The starting design was a helical minibinder against bL21, a protein of the bacterial large ribosomal subunit.

Target: MFAIVKTGGKQYRVEPGLKLRVEKLAAEPGSQVELPVLLLGGEGTRVGTPFVEGAKVVAEVLAHGRGKKITISKFKAKVQYRRKKGHRQPYTEILIKEIQG

Starting binder: DRELLRLLRESRRVAERIYMYYERGDYRRKRRAVRVFRRLMDRVMRRASPQIRLAVRNTLKLVDMEMLDYVKTHVVAIEILAEEEAQ

Structure prediction before any mutation:
């Protein structure tokens, strides 16, 4: 069984035991969060409208961090270059514990 | 199926435009983008697996319900399914 969840404006395919980085969550390391489910698959398919009623993904927050630096384009970059700005994407690493539904 | 993935990527871009026009209050362009989106979904349906066809039908329900901020969200979910099926 797998789920497609939405968090932080992005969609992720998850299954129990998976570790992944998502957009930063407010929850503290060690706590659990529940993620809304857009779609359940594997042993049949259930699709949300927009979310699958009665379904949730339980995940443990492992850590917060910052990812690789990315180049952010600004109006100043219109001068033929992109102005480089050291921006590292905040993220939260989570462990998928269970898919309920 | 490379054509299915191409159609889905185009559909995602159109879904982005639907919501963009809706936010701007440009309802004429929003309605035009919805018509384009429906035509793309028809083409997807002709090539789709049963799992993807179900997801497309639910996405079209979101359009009918005017839940336009979730249309792109579900198209991306369908892209994920299609990419996995292609592996």
């Amino acid at each position: 069984m797998f789920a497609i969840v939405k968090t932080g404006g992005k969609q992720y395919r998850v299954e129990p035991g998976l570790k992944l980085r998502v957009e930063k969550l407010a929850a503290e390391p060690g706590s659990q969060v529940e993620l809304p489910v857009l779609l359940l698959g594997g042993e049949g398919t259930r699709v949300g409208t927009p979310f699958v009623e009665g379904a949730k993904v339980v995940a443990e927050v492992l850590a917060h961090g910052r990812g690789k630096k990315i180049t952010i384009s600004k109006f100043k970059a219109k001068v033929q270059y992109r102005r480089k700005k050291g921006h590292r994407q905040p993220y939260t690493e989570i462990l998928i514990k269970e898919i309920q539904g | 199926d490379r054509e299915l993935l191409r159609l889905l990527r185009e559909s995602r871009r159109v879904a982005e435009r639907i919501y963009m026009y809706y936010e701007r209050g440009d309802y004429r362009r929003k309605r035009r983008a919805v018509r384009v989106f429906r035509r793309l979904m028809d083409r997807v349906m002709r090539r789709a697996s049963p799992q993807i066809r179900l997801a497309v039908r639910n996405t079209l329900k979101l359009v009918d319900m005017e839940m336009l901020d979730y249309v792109k969200t579900h198209v991306v979910a369908i892209e994920i399914l299609a990419e996995e099926e292609a592996q």

The binder's third helix lay along target Thr45, Val47, Thr49 and Pro50. Its fourth ran from target Pro50 and Phe51 across strand residues including Leu38, Gln11, Ile4 and Arg13. All structures were computer models, and all binding effects were predictions from them, not measurements.

## Candidate 1: M65K, A77K, E84Q

Binder Met65 grazed target Thr49, Ala77 sat against Ile4, and Glu84 formed a salt bridge with Arg13. The modelled interaction became much weaker, with no reliable placement. Lysine may have been too long and charged beside Ile4, though the mutations were not separated.

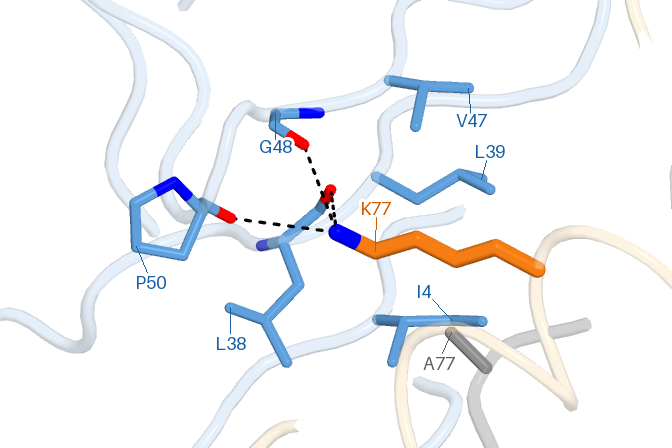
A77K near target Ile4 and Leu38, with the old side chain gray, the new orange and target residues blue. Dashes in these pictures mark polar contacts in a single prediction; some don't hold up in repeat predictions, and the text doesn't count them.

## Candidate 2: Q51M

Binder Gln51 touched and hydrogen-bonded to target Thr45. Methionine made the modelled interaction much stronger, and this became the working design.

Met51 kept touching Thr45 and reached target Phe2, probably trading an exposed hydrogen bond for better hydrophobic burial. Binder Asn58 and Thr73 gained hydrogen bonds to Gly48 and Gln11, while Glu84 lost its salt bridge.

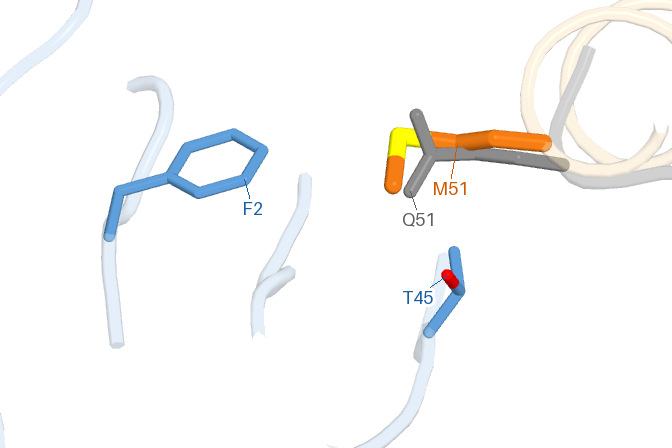
Q51M with target Phe2 and Thr45.

## Candidate 3: Y70F, H74W

Binder Tyr70 rested on target Pro50 and Phe51. His74 touched Leu38, Gly48 and Pro50, hydrogen-bonding to the proline's backbone. The modelled interaction held about level, so neither mutation was kept.

Phe70 preserved the tyrosine's contacts, and Trp74 preserved the histidine's while adding target Leu39 and Val47. The wider footprint brought no evident net benefit.

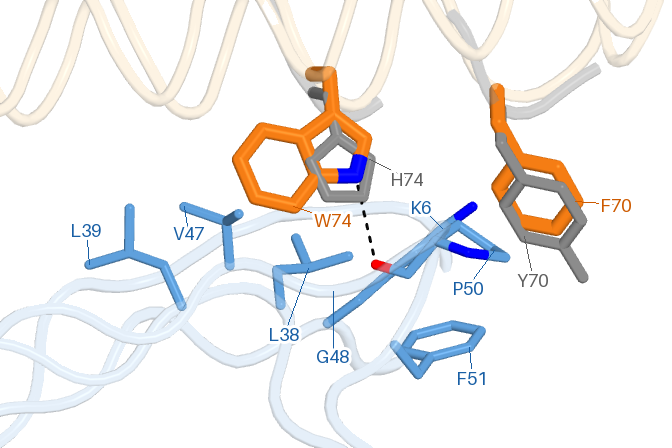
H74W and Y70F with target Leu38, Val47, Pro50 and Phe51.

## Candidate 4: M51E, Y70F

Binder Met51 spanned target Phe2 and Thr45, and Tyr70 covered Pro50 and Phe51. Together, these mutations greatly weakened the modelled interaction.

Phe70 again held its contacts, but Glu51 lost Phe2, and the hydrogen bonds gained with Q51M disappeared. A carboxylate beside that hydrophobic patch was the likelier cause.

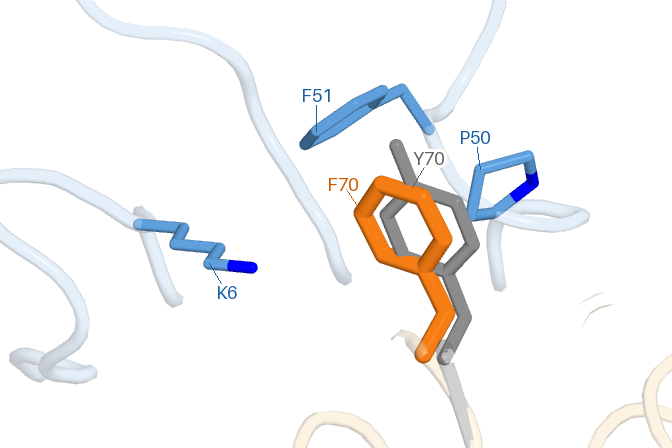
Y70F with target Pro50 and Phe51.

## Candidate 5: Y70L

This mutation alone replaced the binder ring lying on target Pro50 and Phe51. The modelled interaction was far weaker, and the binding position uncertain. Leucine is hydrophobic too, so the flat aromatic face, well suited to stacking on proline, probably mattered.

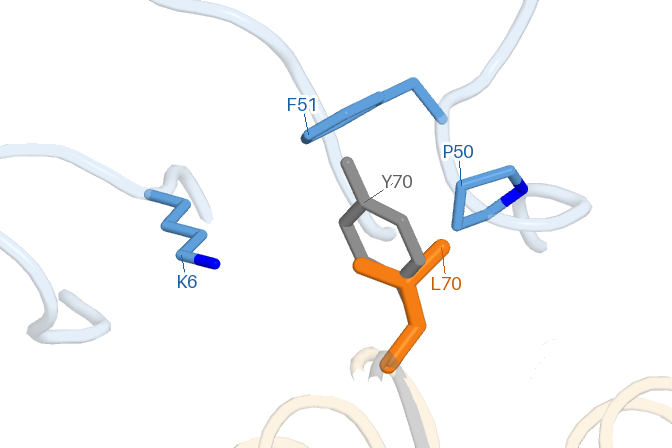
Y70L laid onto the earlier pose, near target Pro50 and Phe51.

## Candidate 6: T73A, V76L, E84S

Binder Thr73 touched target Lys6, Gln11 and Leu38, Val76 met Gln11, and Glu84 leaned on Arg13. A much weaker modelled interaction followed, without a dependable arrangement. Trimming the well-connected threonine was a plausible cause, but either other mutation could have contributed.

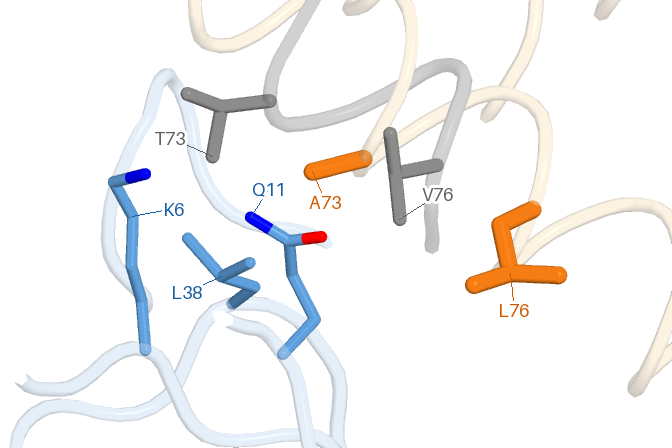
T73A and V76L near target Lys6, Gln11 and Leu38.

## Candidate 7: A55I

Binder Ala55 only brushed target Leu39 and Val47. With isoleucine, the modelled interaction weakened sharply.

Ile55 pressed against both, but binder His74 lost Leu38 and Thr73 lost its backbone hydrogen bond to Gln11. The extra bulk may have shifted the fourth helix out of place.

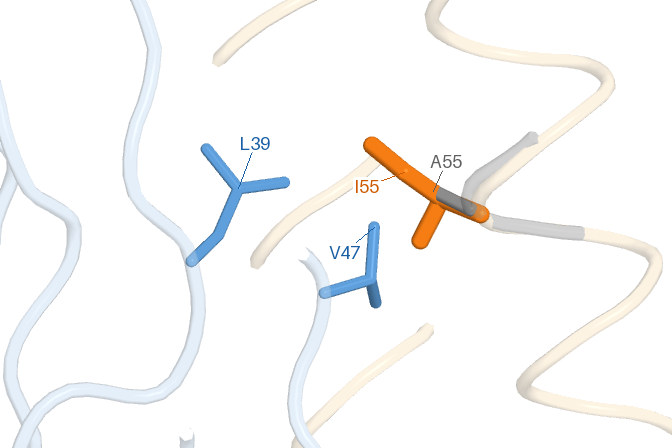
A55I with target Leu39 and Val47.

## Candidate 8: A55Q, N58F, Y70F

Binder Ala55 skimmed target Leu39 and Val47, Asn58 touched Val47 and bonded to the Gly48 backbone, and Tyr70 covered Pro50 and Phe51. The modelled interaction came out far weaker, with no trustworthy complex. Since Phe70 had kept its contacts before, crowding at 55 or 58 seemed more likely responsible.

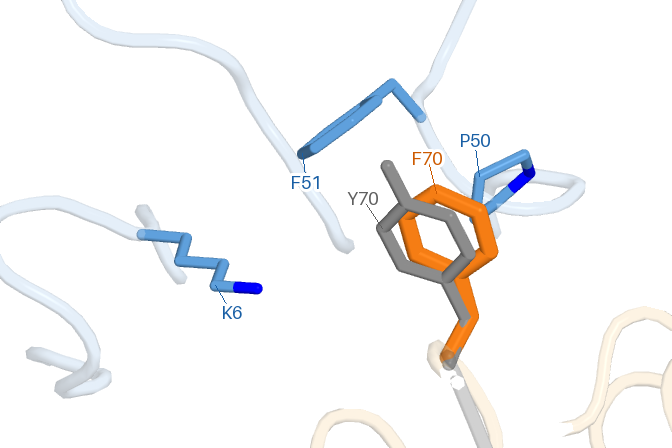
Y70F laid onto the earlier pose, near target Pro50 and Phe51.

## Candidate 9: N58Q, Y70L, E84K

Binder Asn58 engaged target Val47 and Gly48, Tyr70 lay on Pro50 and Phe51, and Glu84 touched Arg13. The modelled interaction got much weaker, and no convincing placement emerged. Y70L had done that alone, so little could be learned about the others, although lysine could repel Arg13.

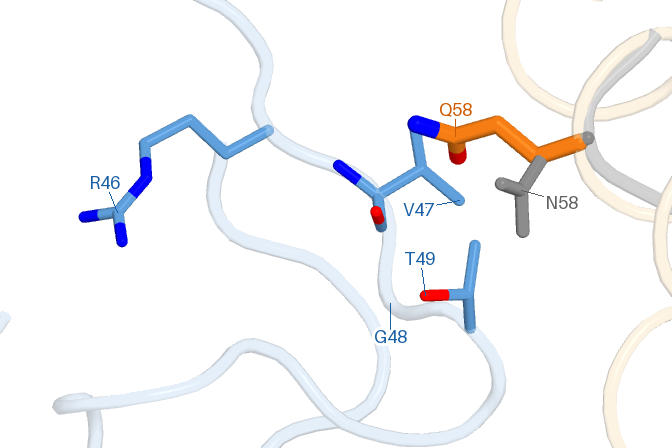
N58Q laid onto the earlier pose, near target Val47 and Gly48.

## Candidate 10: H74F, E84D

Binder His74 sat among target Leu38, Gly48 and Pro50, while Glu84 touched Arg13 without a salt bridge. The pair strengthened the modelled interaction, and both joined Met51 in the working design.

Phe74 gave up the hydrogen bond to Pro50's backbone but added Val47. Asp84 formed a salt bridge with Arg13, and binder Thr73 gained a hydrogen bond to Lys6. Better hydrophobic fit, charge pairing or both could explain the gain.

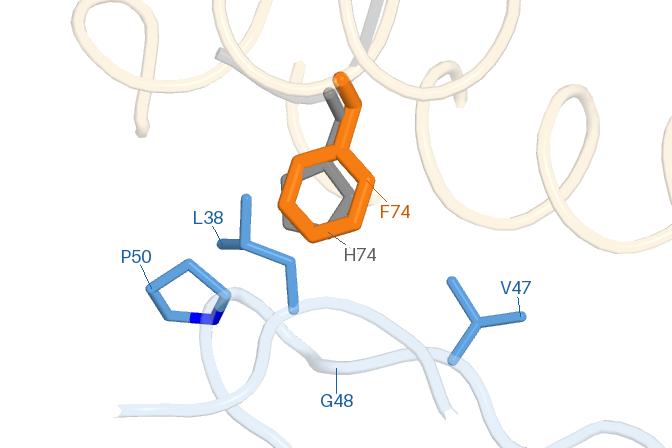
H74F with target Leu38, Val47, Gly48 and Pro50.

## Candidate 11: L54F, K72M, F74L

Binder Leu54 contacted target Thr45 and Val47, Lys72 grazed Gln11, and Phe74 nestled among Leu38, Val47, Gly48 and Pro50. These mutations left the modelled interaction far weaker and the docking unresolved. Losing the ring at 74 or crowding position 54 might each have been responsible.

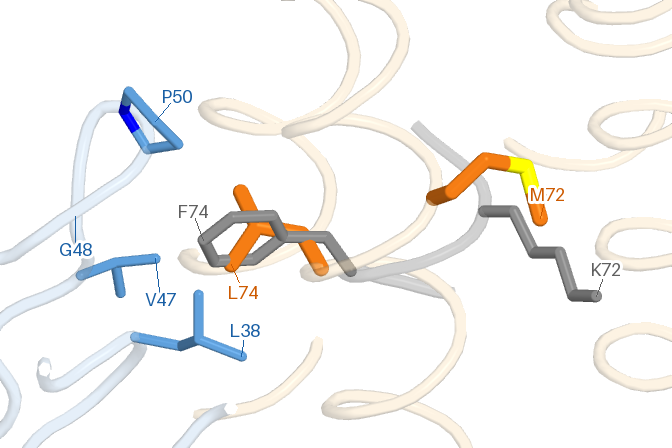
F74L and K72M laid onto the earlier pose, near target Leu38, Val47 and Pro50.

## Candidate 12: F74Q

Here only binder Phe74 changed, in its largely nonpolar site between target Leu38, Val47 and Pro50. The modelled interaction weakened greatly.

Gln74 hydrogen-bonded to the backbone of Gly48 and Pro50 but lost the ring's packing. Those bonds apparently could not replace the surface coverage that histidine, tryptophan and phenylalanine had all provided.

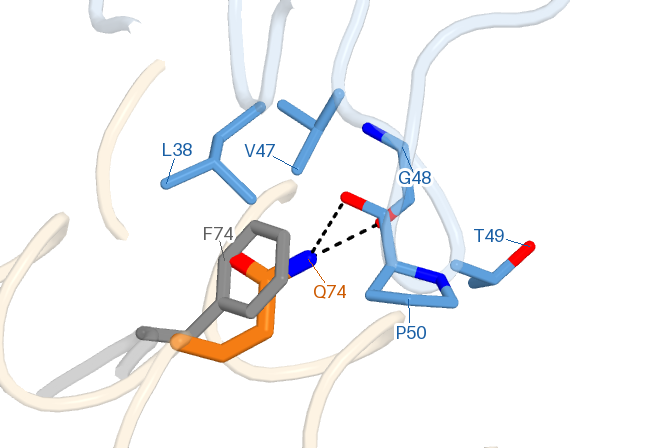
F74Q with target Leu38, Val47, Gly48 and Pro50.

## Candidate 13: N58A, M67Q

Binder Asn58 touched target Val47 and bonded to the Gly48 backbone, while Met67, in a loop, rested on Pro50. There was little change in the modelled interaction, and the working design stayed as it was.

Ala58 still touched Val47, Gln67 only skimmed Thr49 and Pro50, and binder Leu62 picked up Pro50. The asparagine's hydrogen bond therefore looked dispensable here.

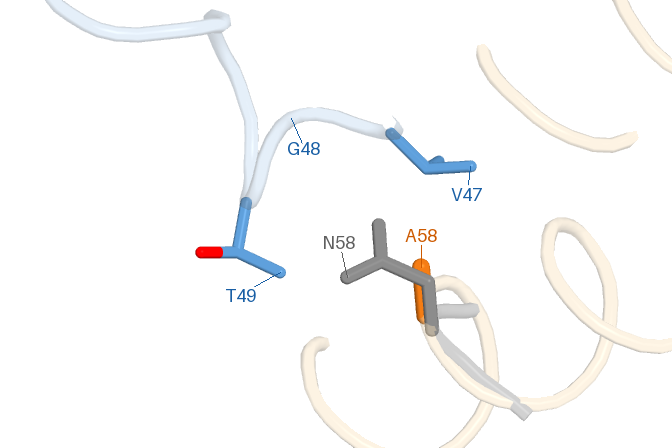
N58A with target Val47, Gly48 and Thr49.

## Candidate 14: L5F, A55V, M67K

Binder Leu5 had no consistent target contact, Ala55 brushed Leu39 and Val47, and Met67 lay on Pro50. The modelled interaction grew stronger, and all three were carried forward.

Val55 settled against target Val47, Lys67 hydrogen-bonded to the Thr49 backbone, and Phe5 stayed off the interface. Valine may have fitted where the larger isoleucine was disruptive, but no mutation could be credited individually.

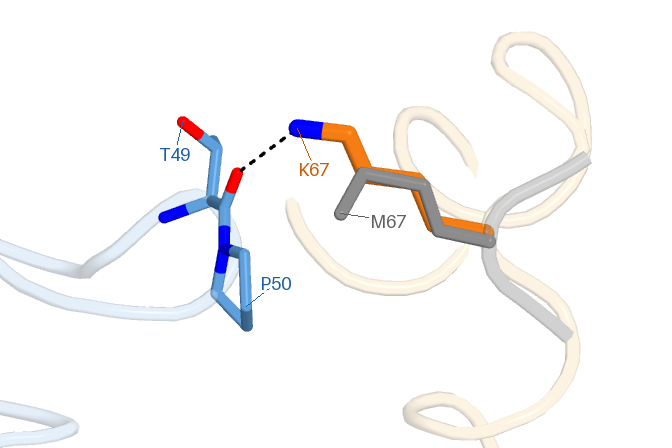
M67K with target Thr49 and Pro50.

## Candidate 15: N58H, L62Y

Binder Asn58 met target Val47 and Gly48, and Leu62 rested on Thr49. This pair gave a weaker modelled interaction.

Both replacements kept those contacts, and Tyr62 added a hydrogen bond to the Gly48 backbone. However, binder Val55 lost Val47, Lys67 lost Thr49 and Tyr70 lost Phe51, suggesting that the larger rings displaced their neighbors.

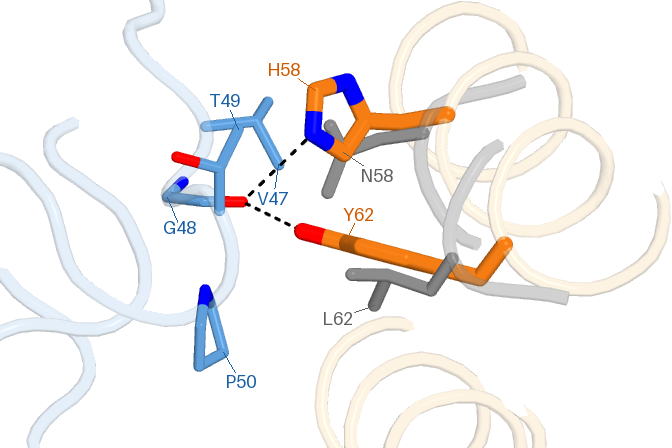
N58H and L62Y with target Val47, Gly48 and Thr49.

## Candidate 16: I80Y, D84W

Binder Ile80 touched target Ile4, Gln11 and Arg13, and Asp84 paired with Arg13. The result was a much weaker modelled interaction.

Tyr80 hydrogen-bonded to the Gln11 backbone but lost Ile4 and Arg13, while Trp84 touched Arg13 without a salt bridge. Both losses probably contributed.

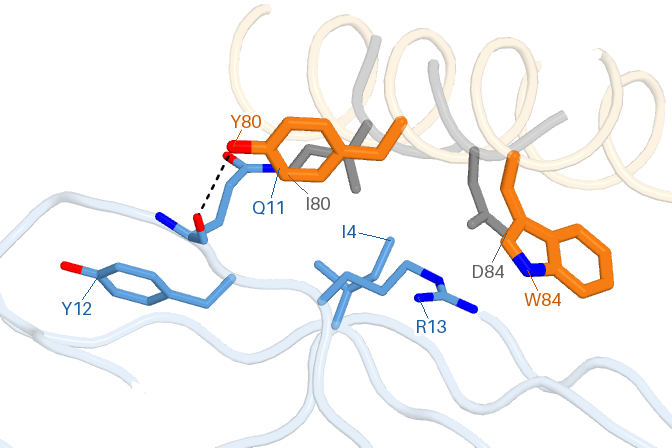
I80Y and D84W with target Ile4, Gln11 and Arg13.

## What the predictions favored

Candidate 14 was the best overall, carrying L5F, Q51M, A55V, M67K, H74F and E84D. Its modelled interaction was much stronger than the start's, with a confidently predicted interface.

Final binder: DRELFRLLRESRRVAERIYMYYERGDYRRKRRAVRVFRRLMDRVMRRASPMIRLVVRNTLKLVDMEKLDYVKTFVVAIEILAEDEAQ

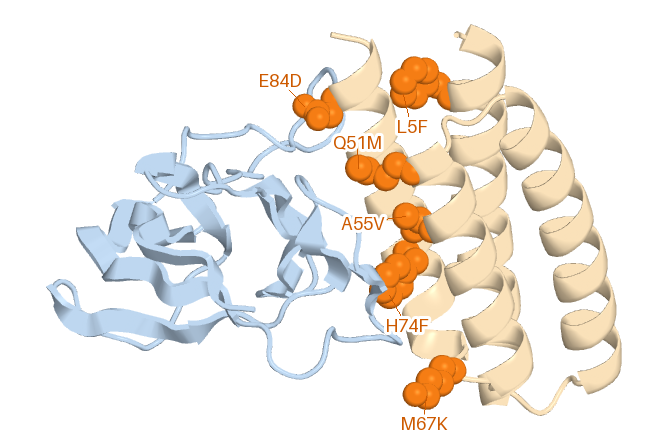
The final complex, target pale blue and binder pale orange, with mutated side chains as orange spheres.

The clearest predicted preferences were for methionine at binder position 51, reaching target Phe2, and aromatic rings at 70 and 74, covering Pro50, Phe51, Leu38 and Val47. Evidence from combined mutations also favored compact residues at 55, 58 and 77, threonine at 73, isoleucine at 80, lysine at 67 near the Thr49 backbone, and aspartate at 84 opposite Arg13.

The predictions argued against extra bulk along the third helix's contact face, charges beside target Phe2 or Ile4, and giving up a well-seated ring for hydrogen bonds.